Side-chain changes in a minibinder against SsgA

The surface covered by the binder ran along a strand and a glycine-rich loop of the target, across neighbouring tryptophan and tyrosine side chains, and out to a leucine-bearing stretch near the C-terminus. The target was the sporulation and cell division protein SsgA from Kitasatospora, and the binder was a 73-residue miniprotein.

Target sequence: MAVTAARTTRVTLPLSPYPETAIEARLRYDSTDPYAVSLLFPPLHPDDDPVEWWFARALLDEGRRAPTGGGDVTVAPGPGATVHVTLCGRTGRAVVRIPDEAVAGFLRDSFALVPSGAEPAGADLDAELARLCT

Starting binder: MRIPIFFTRYSETREEFLELAREIIEEYKRRGFELRPRRRPNLTIIALRSDEGDYAVVLNEERKVILIVPLPR

Here is the predicted structure of the unmutated complex.
């Protein structure tokens, strides 16, 4: 059975055409995806799906202390007790500013569900690896 | 290609996702890492083991995203 942790918090990000907008966003952890977290933004229109960014829990945790990450998601501490999550998407780069207390509380809740290093061992994928490597 | 730790990459298509996954797997095999795959319902997780450190490659086909994260020793 999956267990989840979530926290809704007010964040600041650019939202075209505005360079800085405050909205409510949600951090979510699900034990079925034990290495990862989701950052969820409300849709611009009520008929659309929420916008989700899925990235490593360990990245979010380390990024609270020092600039961390590469590729499409990076995380760094920011001024005023914030965490800056930089997202590189199809429309460009956005820096999301999240209160550190919210990130820390969310991570603490997620680690209570599945401690770091306690992610379950898996099944054999020899056939899949052979396909990917040939 | 050199792929850093704490890496996140989204692909636009399944073909791009699979090609990147293959490149990462082959690079770490060439570097002598021991690969230990694990399959979950929505994820493939590959533990990479070496004397210099351990990492996980997480392949999410549904989201077309690849993560590389360090593992605690």
């Amino acid at each position: 059975m999956a267990v989840t942790a979530a926290r809704t918090t007010r964040v600041t990000l650019p939202l075209s055409p505005y360079p800085e907008t405050a909205i409510e966003a949600r951090l979510r952890y699900d034990s079925t995806d034990p290495y990862a977290v989701s950052l969820l933004f409300p849709p611009l229109h009520p008929d659309d799906d929420p916008v989700e960014w899925w990235f490593a829990r360990a990245l979010l945790d380390e990024g609270r202390r020092a600039p961390t990450g590469g590729g499409d998601v990076t995380v760094a501490p920011g001024p005023g007790a914030t965490v800056h999550v930089t997202l590189c998407g199809r429309t460009g780069r956005a820096v999301v500013r999240i209160p550190d207390e919210a990130v820390a509380g969310f991570l603490r809740d997620s680690f209570a569900l599945v401690p770091s290093g306690a992610e379950p061992a898996g099944a054999d994928l020899d056939a899949e690896l052979a396909r990917l490597c040939t | 290609m050199r792929i850093p730790i704490f890496f996140t990459r989204y692909s636009e298509t399944r073909e791009e996702f699979l090609e990147l996954a293959r490149e990462i797997i082959e690079e770490y095999k060439r570097r002598g890492f021991e690969l230990r795959p694990r399959r979950r319902p929505n994820l493939t997780i590959i533990a990479l083991r070496s004397d210099e450190g351990d990492y996980a490659v997480v392949l999410n086909e549904e989201r077309k995203v690849i993560l590389i994260v360090p593992l605690p020793r």

All structures and outcomes here were computed, and none was measured. Each mutant was made from and compared with the baseline, the best design up to that point.

R38->I, in the binder's second strand, was predicted to be tolerated. The arginine had rested against target A121 and G122, whereas isoleucine found no lasting partner, suggesting that this contact mattered little. The starting design remained the baseline.

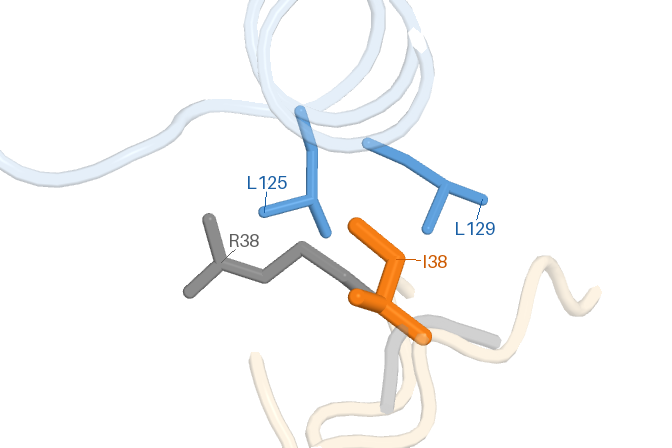
R38->I near target L125 and L129, with the old binder overlaid on the new pose (old side chain gray, new one orange, target residues blue). Each close-up shows one of several predicted models, with close polar atoms joined by dashes; the discussion ignores those that don't recur across predictions.

Y10->M + I25->R was a far poorer predicted binder. Binder Y10 had lain against target W53 and hydrogen-bonded to the W54 backbone and, through its own backbone, to D72. Binder I25, in the first helix, had met target L129 and L132. The mutant could not be placed reliably, and the effects of the two changes could not be separated.

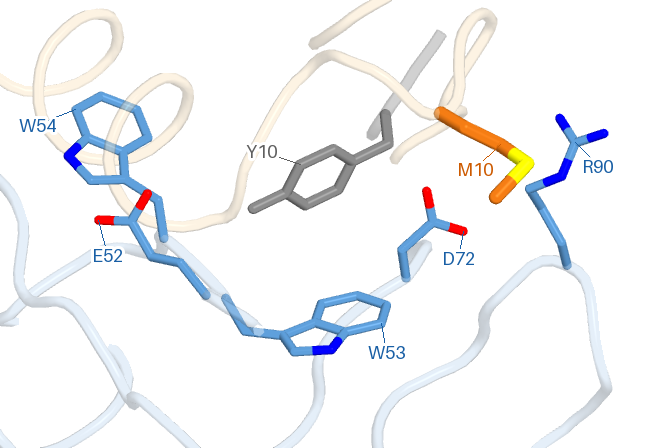
Y10->M overlaid on the earlier pose, with target W53, W54 and D72.

R39->K + R63->H was predicted to bind far worse, with no dependable binding arrangement. Binder R39 had only grazed target A123 and E128, while binder R63 had formed a salt bridge with target E52 and leaned on W54. Losing that long, charged loop residue seemed the likelier cause, though neither change was tested alone.

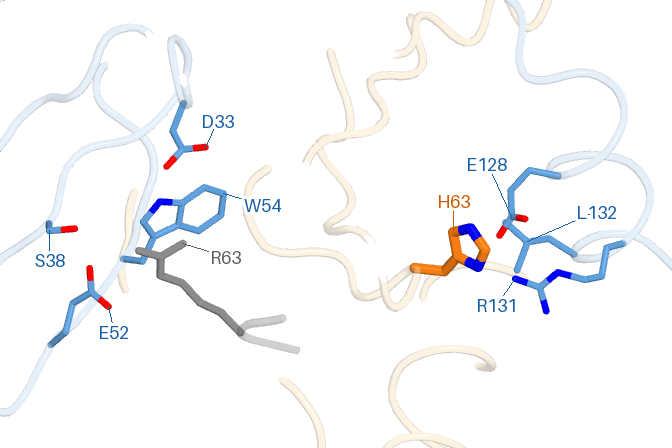
R63->H overlaid on the earlier pose, with target D33, E52 and W54.

For F6->L + R40->E, the predicted effect was negative. Leucine kept the binder loop's contacts with target A58, L59, E62 and T68 and its backbone hydrogen bond to G70. Glutamate lost the arginine's light touch on target S31, T32, P34 and P120. Either a looser fit by leucine or the reversed charge could have been responsible.

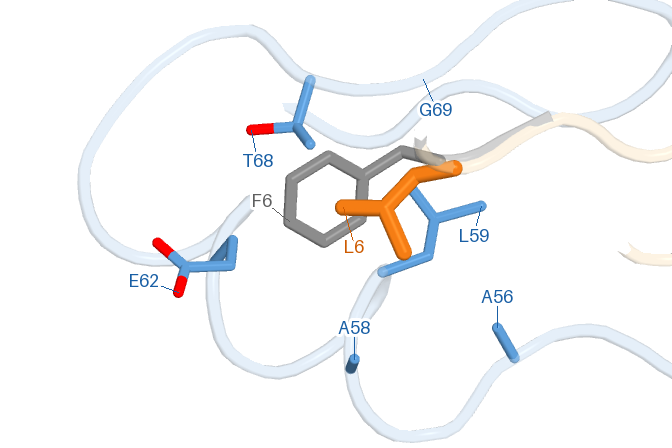
F6->L beside target A58, L59, E62 and T68.

R38->L left predicted binding about the same and was not kept. Leucine lay against target A121 and G122 as arginine had. Together with the isoleucine result, this suggested that the position did not need a charge.

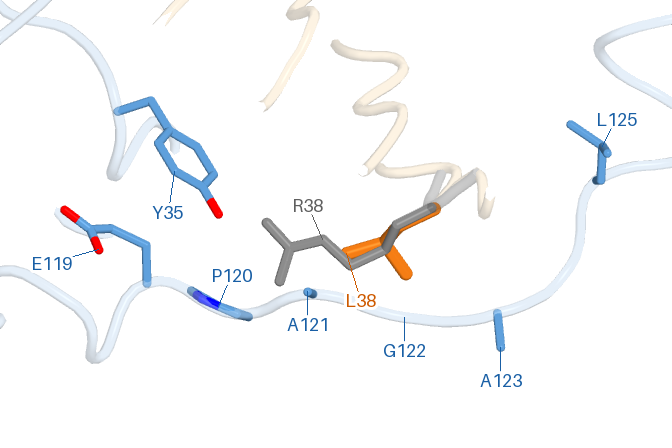
R38->L beside target P120, A121 and G122.

I25->D was predicted to be severely damaging. The isoleucine had sat against target L129 and L132, and with aspartate no trustworthy complex emerged. A charge is costly to bury among leucines, which may explain the loss, although aspartate could also have destabilized the binder's own helix.

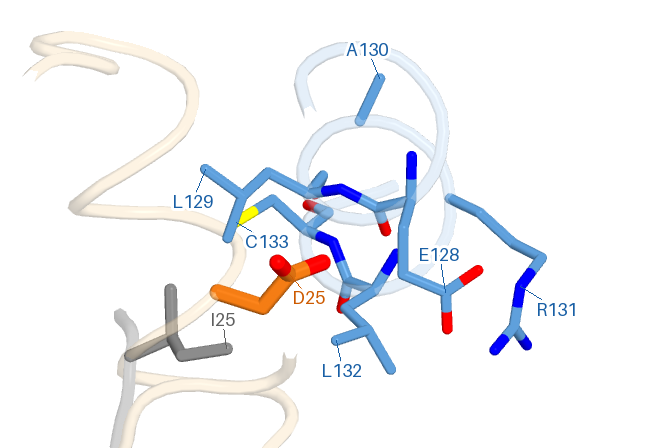
I25->D overlaid on the earlier pose, with target L129 and L132.

F6->W + R22->S was a poorer predicted binder. Tryptophan retained the phenylalanine's partners and also reached target G69. Serine gave up the arginine's contact with target L132, including a hydrogen bond to its backbone. The cost could have come from the bulkier ring, the shortened helix side chain, or both.

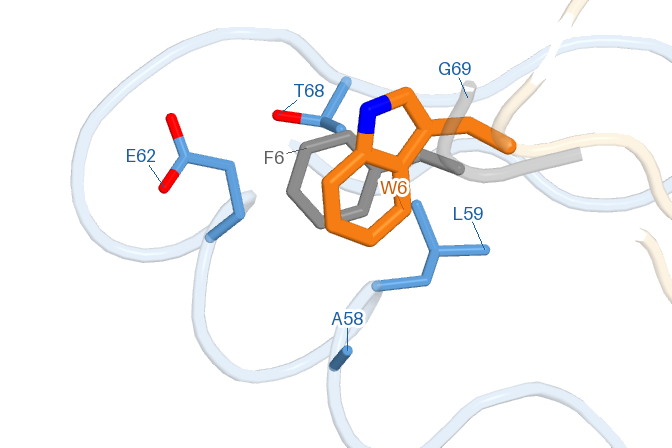
F6->W beside target A58, L59, E62, T68 and G69.

The predicted effect of R63->V + L67->V was strongly negative. Binder position 63 lost both the salt bridge to target E52 and the contact with W54. Position 67, in the fifth strand, still met target W54 and A56 but no longer F55. The valines were probably too short to cover this aromatic patch, and new contacts elsewhere did not compensate.

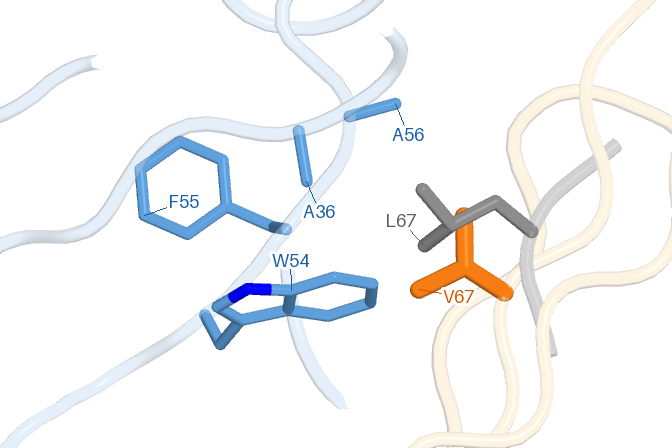
L67->V with target A36, W54, F55 and A56.

Y10->R was a better predicted binder and became the baseline. In the first strand, arginine kept the contact with target W53 and the backbone hydrogen bond to D72, but not the bond to W54. Elsewhere, binder T8 reached target F55, binder N60 hydrogen-bonded to target D33, and binder L67 met target A36. Binder L43 and N60 left target W54, and binder R63 lost its bridge to target E52. The gain may have come from this wider resettling, or from a positive charge suiting an acidic neighbourhood.

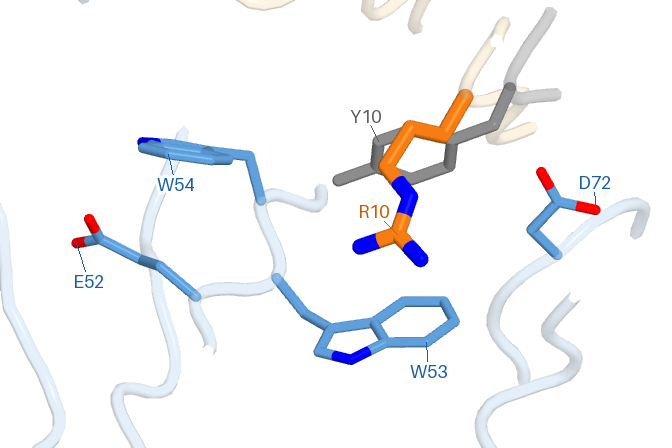
Y10->R with target E52, W53, W54 and D72.

F7->Q, made with R10 in place, was predicted to be tolerated but was not carried forward. Glutamine stayed against target G70 and lost G71. Binder R9 also lost its salt bridge to target D72, while binder R10 settled against that aspartate. The ring at position 7 appeared dispensable.

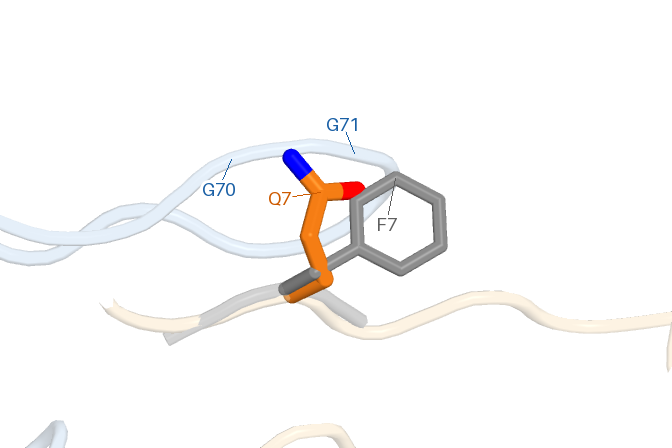
F7->Q beside target G70 and G71.

E12->D + N60->K was predicted to bind worse. Aspartate preserved the binder loop's salt bridge with target R90. In the fourth strand, lysine replaced a hydrogen bond to target D33 with a salt bridge and touched W54. However, the binder shifted and its L67 left target A56, so the new charge pair may have come at the expense of overall fit.

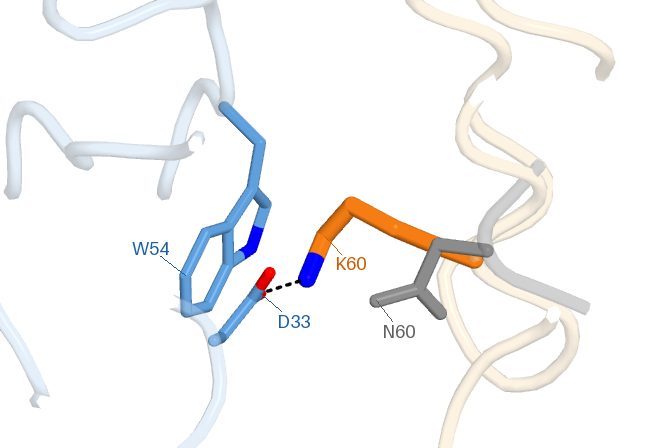
N60->K with target D33 and W54.

L43->M had a neutral predicted effect, and the baseline stood. Methionine, in the third strand, lay against target D33 as leucine had, although the binder moved. A flexible side chain of similar size seemed to serve equally well.

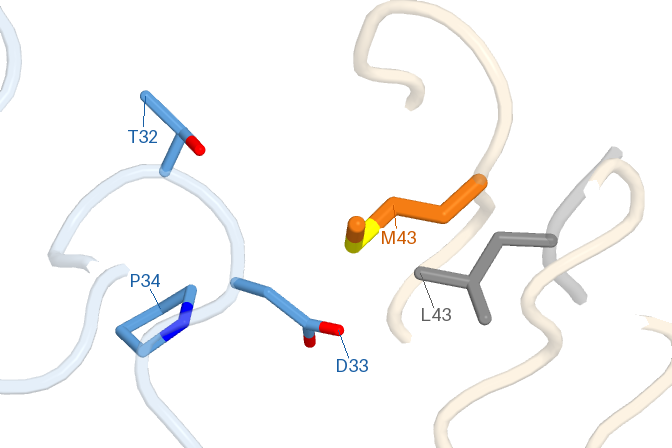
L43->M beside target T32, D33 and P34.

T8->H + A56->W was a much poorer predicted binder, and its placement was uncertain. Binder T8 had paired its backbone with target G70 and D72 while fitting against F55 and V73. Binder A56 had faced target Y35. Both replacements were larger, so crowding at either site was a plausible cause.

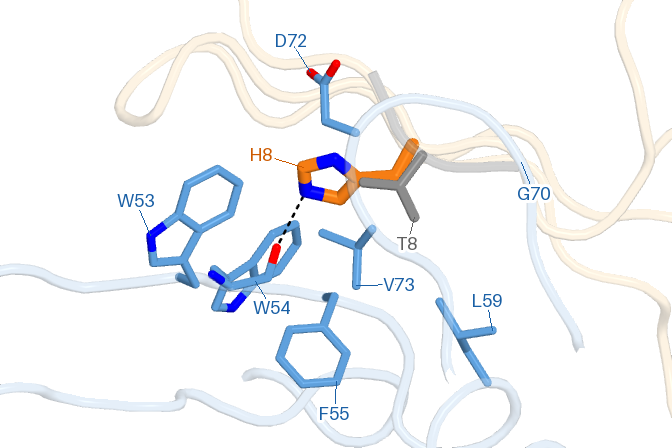
T8->H with target F55, G70, D72 and V73.

E12->R + V69->Q was predicted to be advantageous, and both changes joined R10 in the baseline. Binder R12 still touched target R90, but a salt bridge had given way to neighbouring like charges, which normally repel. Glutamine, in the fifth strand, lay on target Y35 as valine had. These contacts did not explain the gain, and neither change could be credited alone.

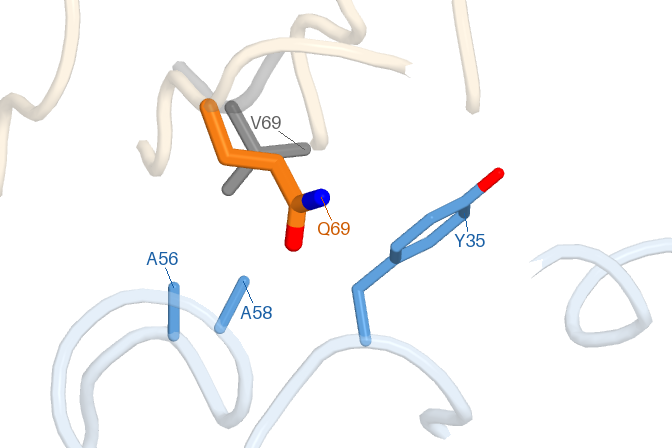
V69->Q with target Y35, A56 and A58.

F7->Y was predicted to bind about as well as the new baseline and was not kept. Tyrosine covered target G70 and G71 just as phenylalanine had, with no evident benefit from its hydroxyl.

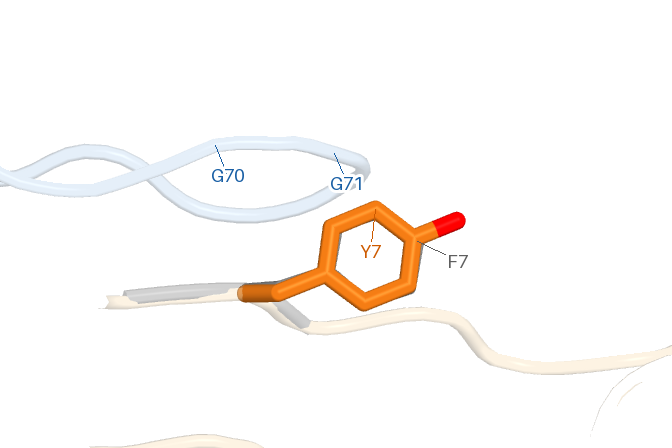
F7->Y beside target G70 and G71.

P37->A + R38->I was predicted to be tolerated, leaving the baseline unchanged. By then, binder P37 had no stable partner and R38 only brushed target P120. Alanine, which has the backbone NH that proline lacks, paired with the backbone of target A123 and D124 and touched L125 and E128. Isoleucine met target P120, A121 and G122. The added contact brought no clear predicted gain.

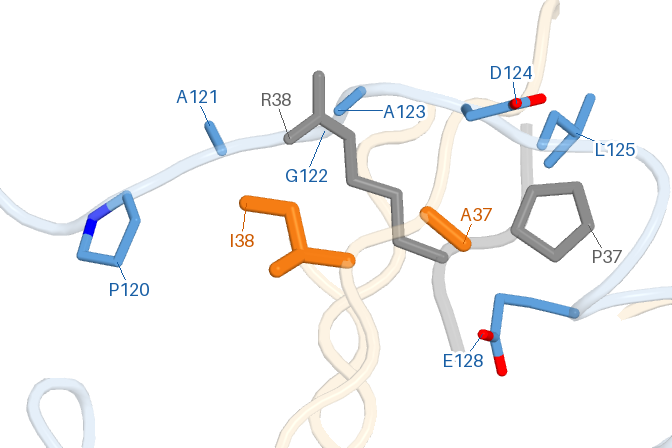
P37->A + R38->I with target P120 through L125 and E128.

F6->Y was predicted to be damaging. Tyrosine kept the contacts with target A58, L59, E62 and T68 and the backbone bond to G70, but lost G69, which phenylalanine reached in this baseline. The site may have had little room for a polar hydroxyl.

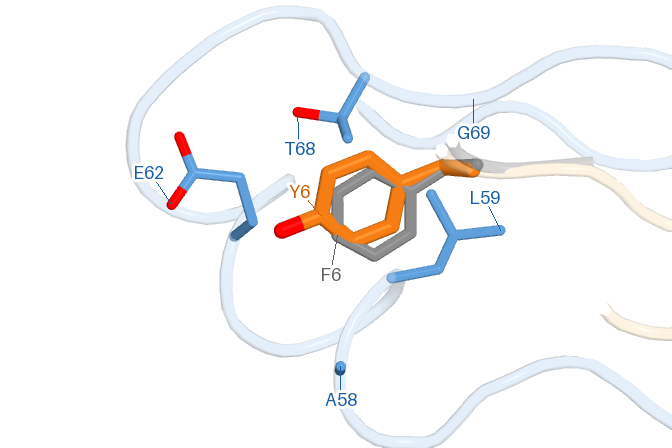
F6->Y beside target A58, L59, E62, T68 and G69.

E34->L, in the second strand, was a poorer predicted binder. Neither side chain had a persistent target partner, so the contacts offered no explanation. An effect on the binder's own fold was possible.

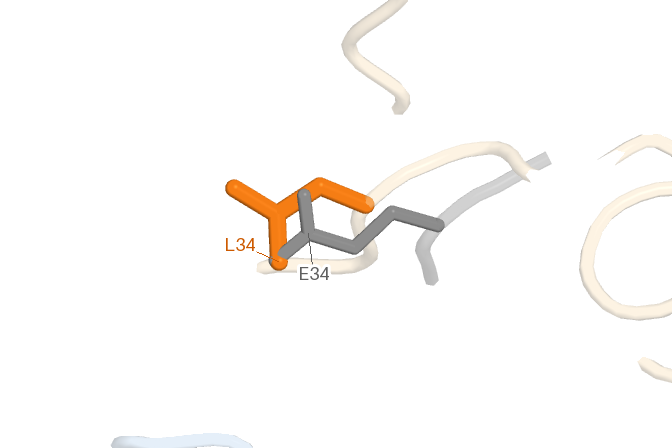
E34->L, with no target residue near enough to be drawn.

The best design carried Y10->R + E12->R + V69->Q. It was predicted to bind far better than the starting design, and its interface was modelled with confidence.

Final binder: MRIPIFFTRRSRTREEFLELAREIIEEYKRRGFELRPRRRPNLTIIALRSDEGDYAVVLNEERKVILIQPLPR

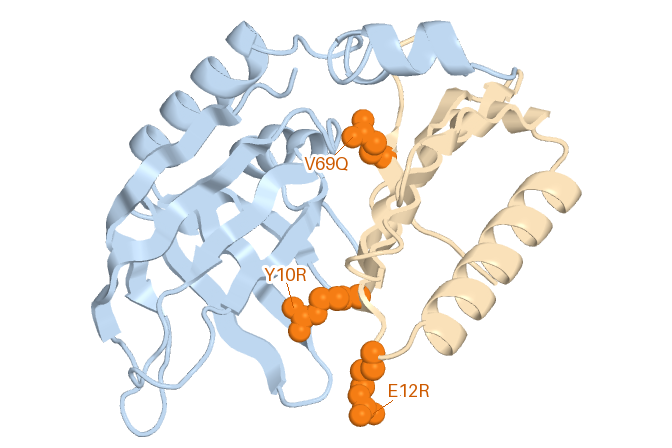
The final complex, with the target pale blue, the binder pale orange and the changed binder side chains R10, R12 and Q69 as orange spheres.

Overall, the predictions favored a binder whose backbone at positions 6, 8 and 10 hydrogen-bonded to target G70 and D72. Phenylalanine was preferred to tyrosine at binder position 6, and arginine to tyrosine at position 10, while position 7 accepted aromatic or polar side chains. Across the sheet, binder I45, A56, V58, Q69 and L71 made a largely nonpolar cover for target Y35. Binder R63 and V65 covered target W54, binder L67 reached target F55, and binder N60 and R63 supplied polar partners for target D33. Binder R12 and Q69 were favored as a pair.

The predictions argued against aspartate at binder position 25 and leucine at 34, although neither position lay in the final interface. On the weaker evidence of paired changes, they also discouraged resizing binder F6, enlarging T8 and A56, or shortening R63 and L67. Extra contact from binder positions 37 and 38 to the target's C-terminal stretch offered no predicted advantage.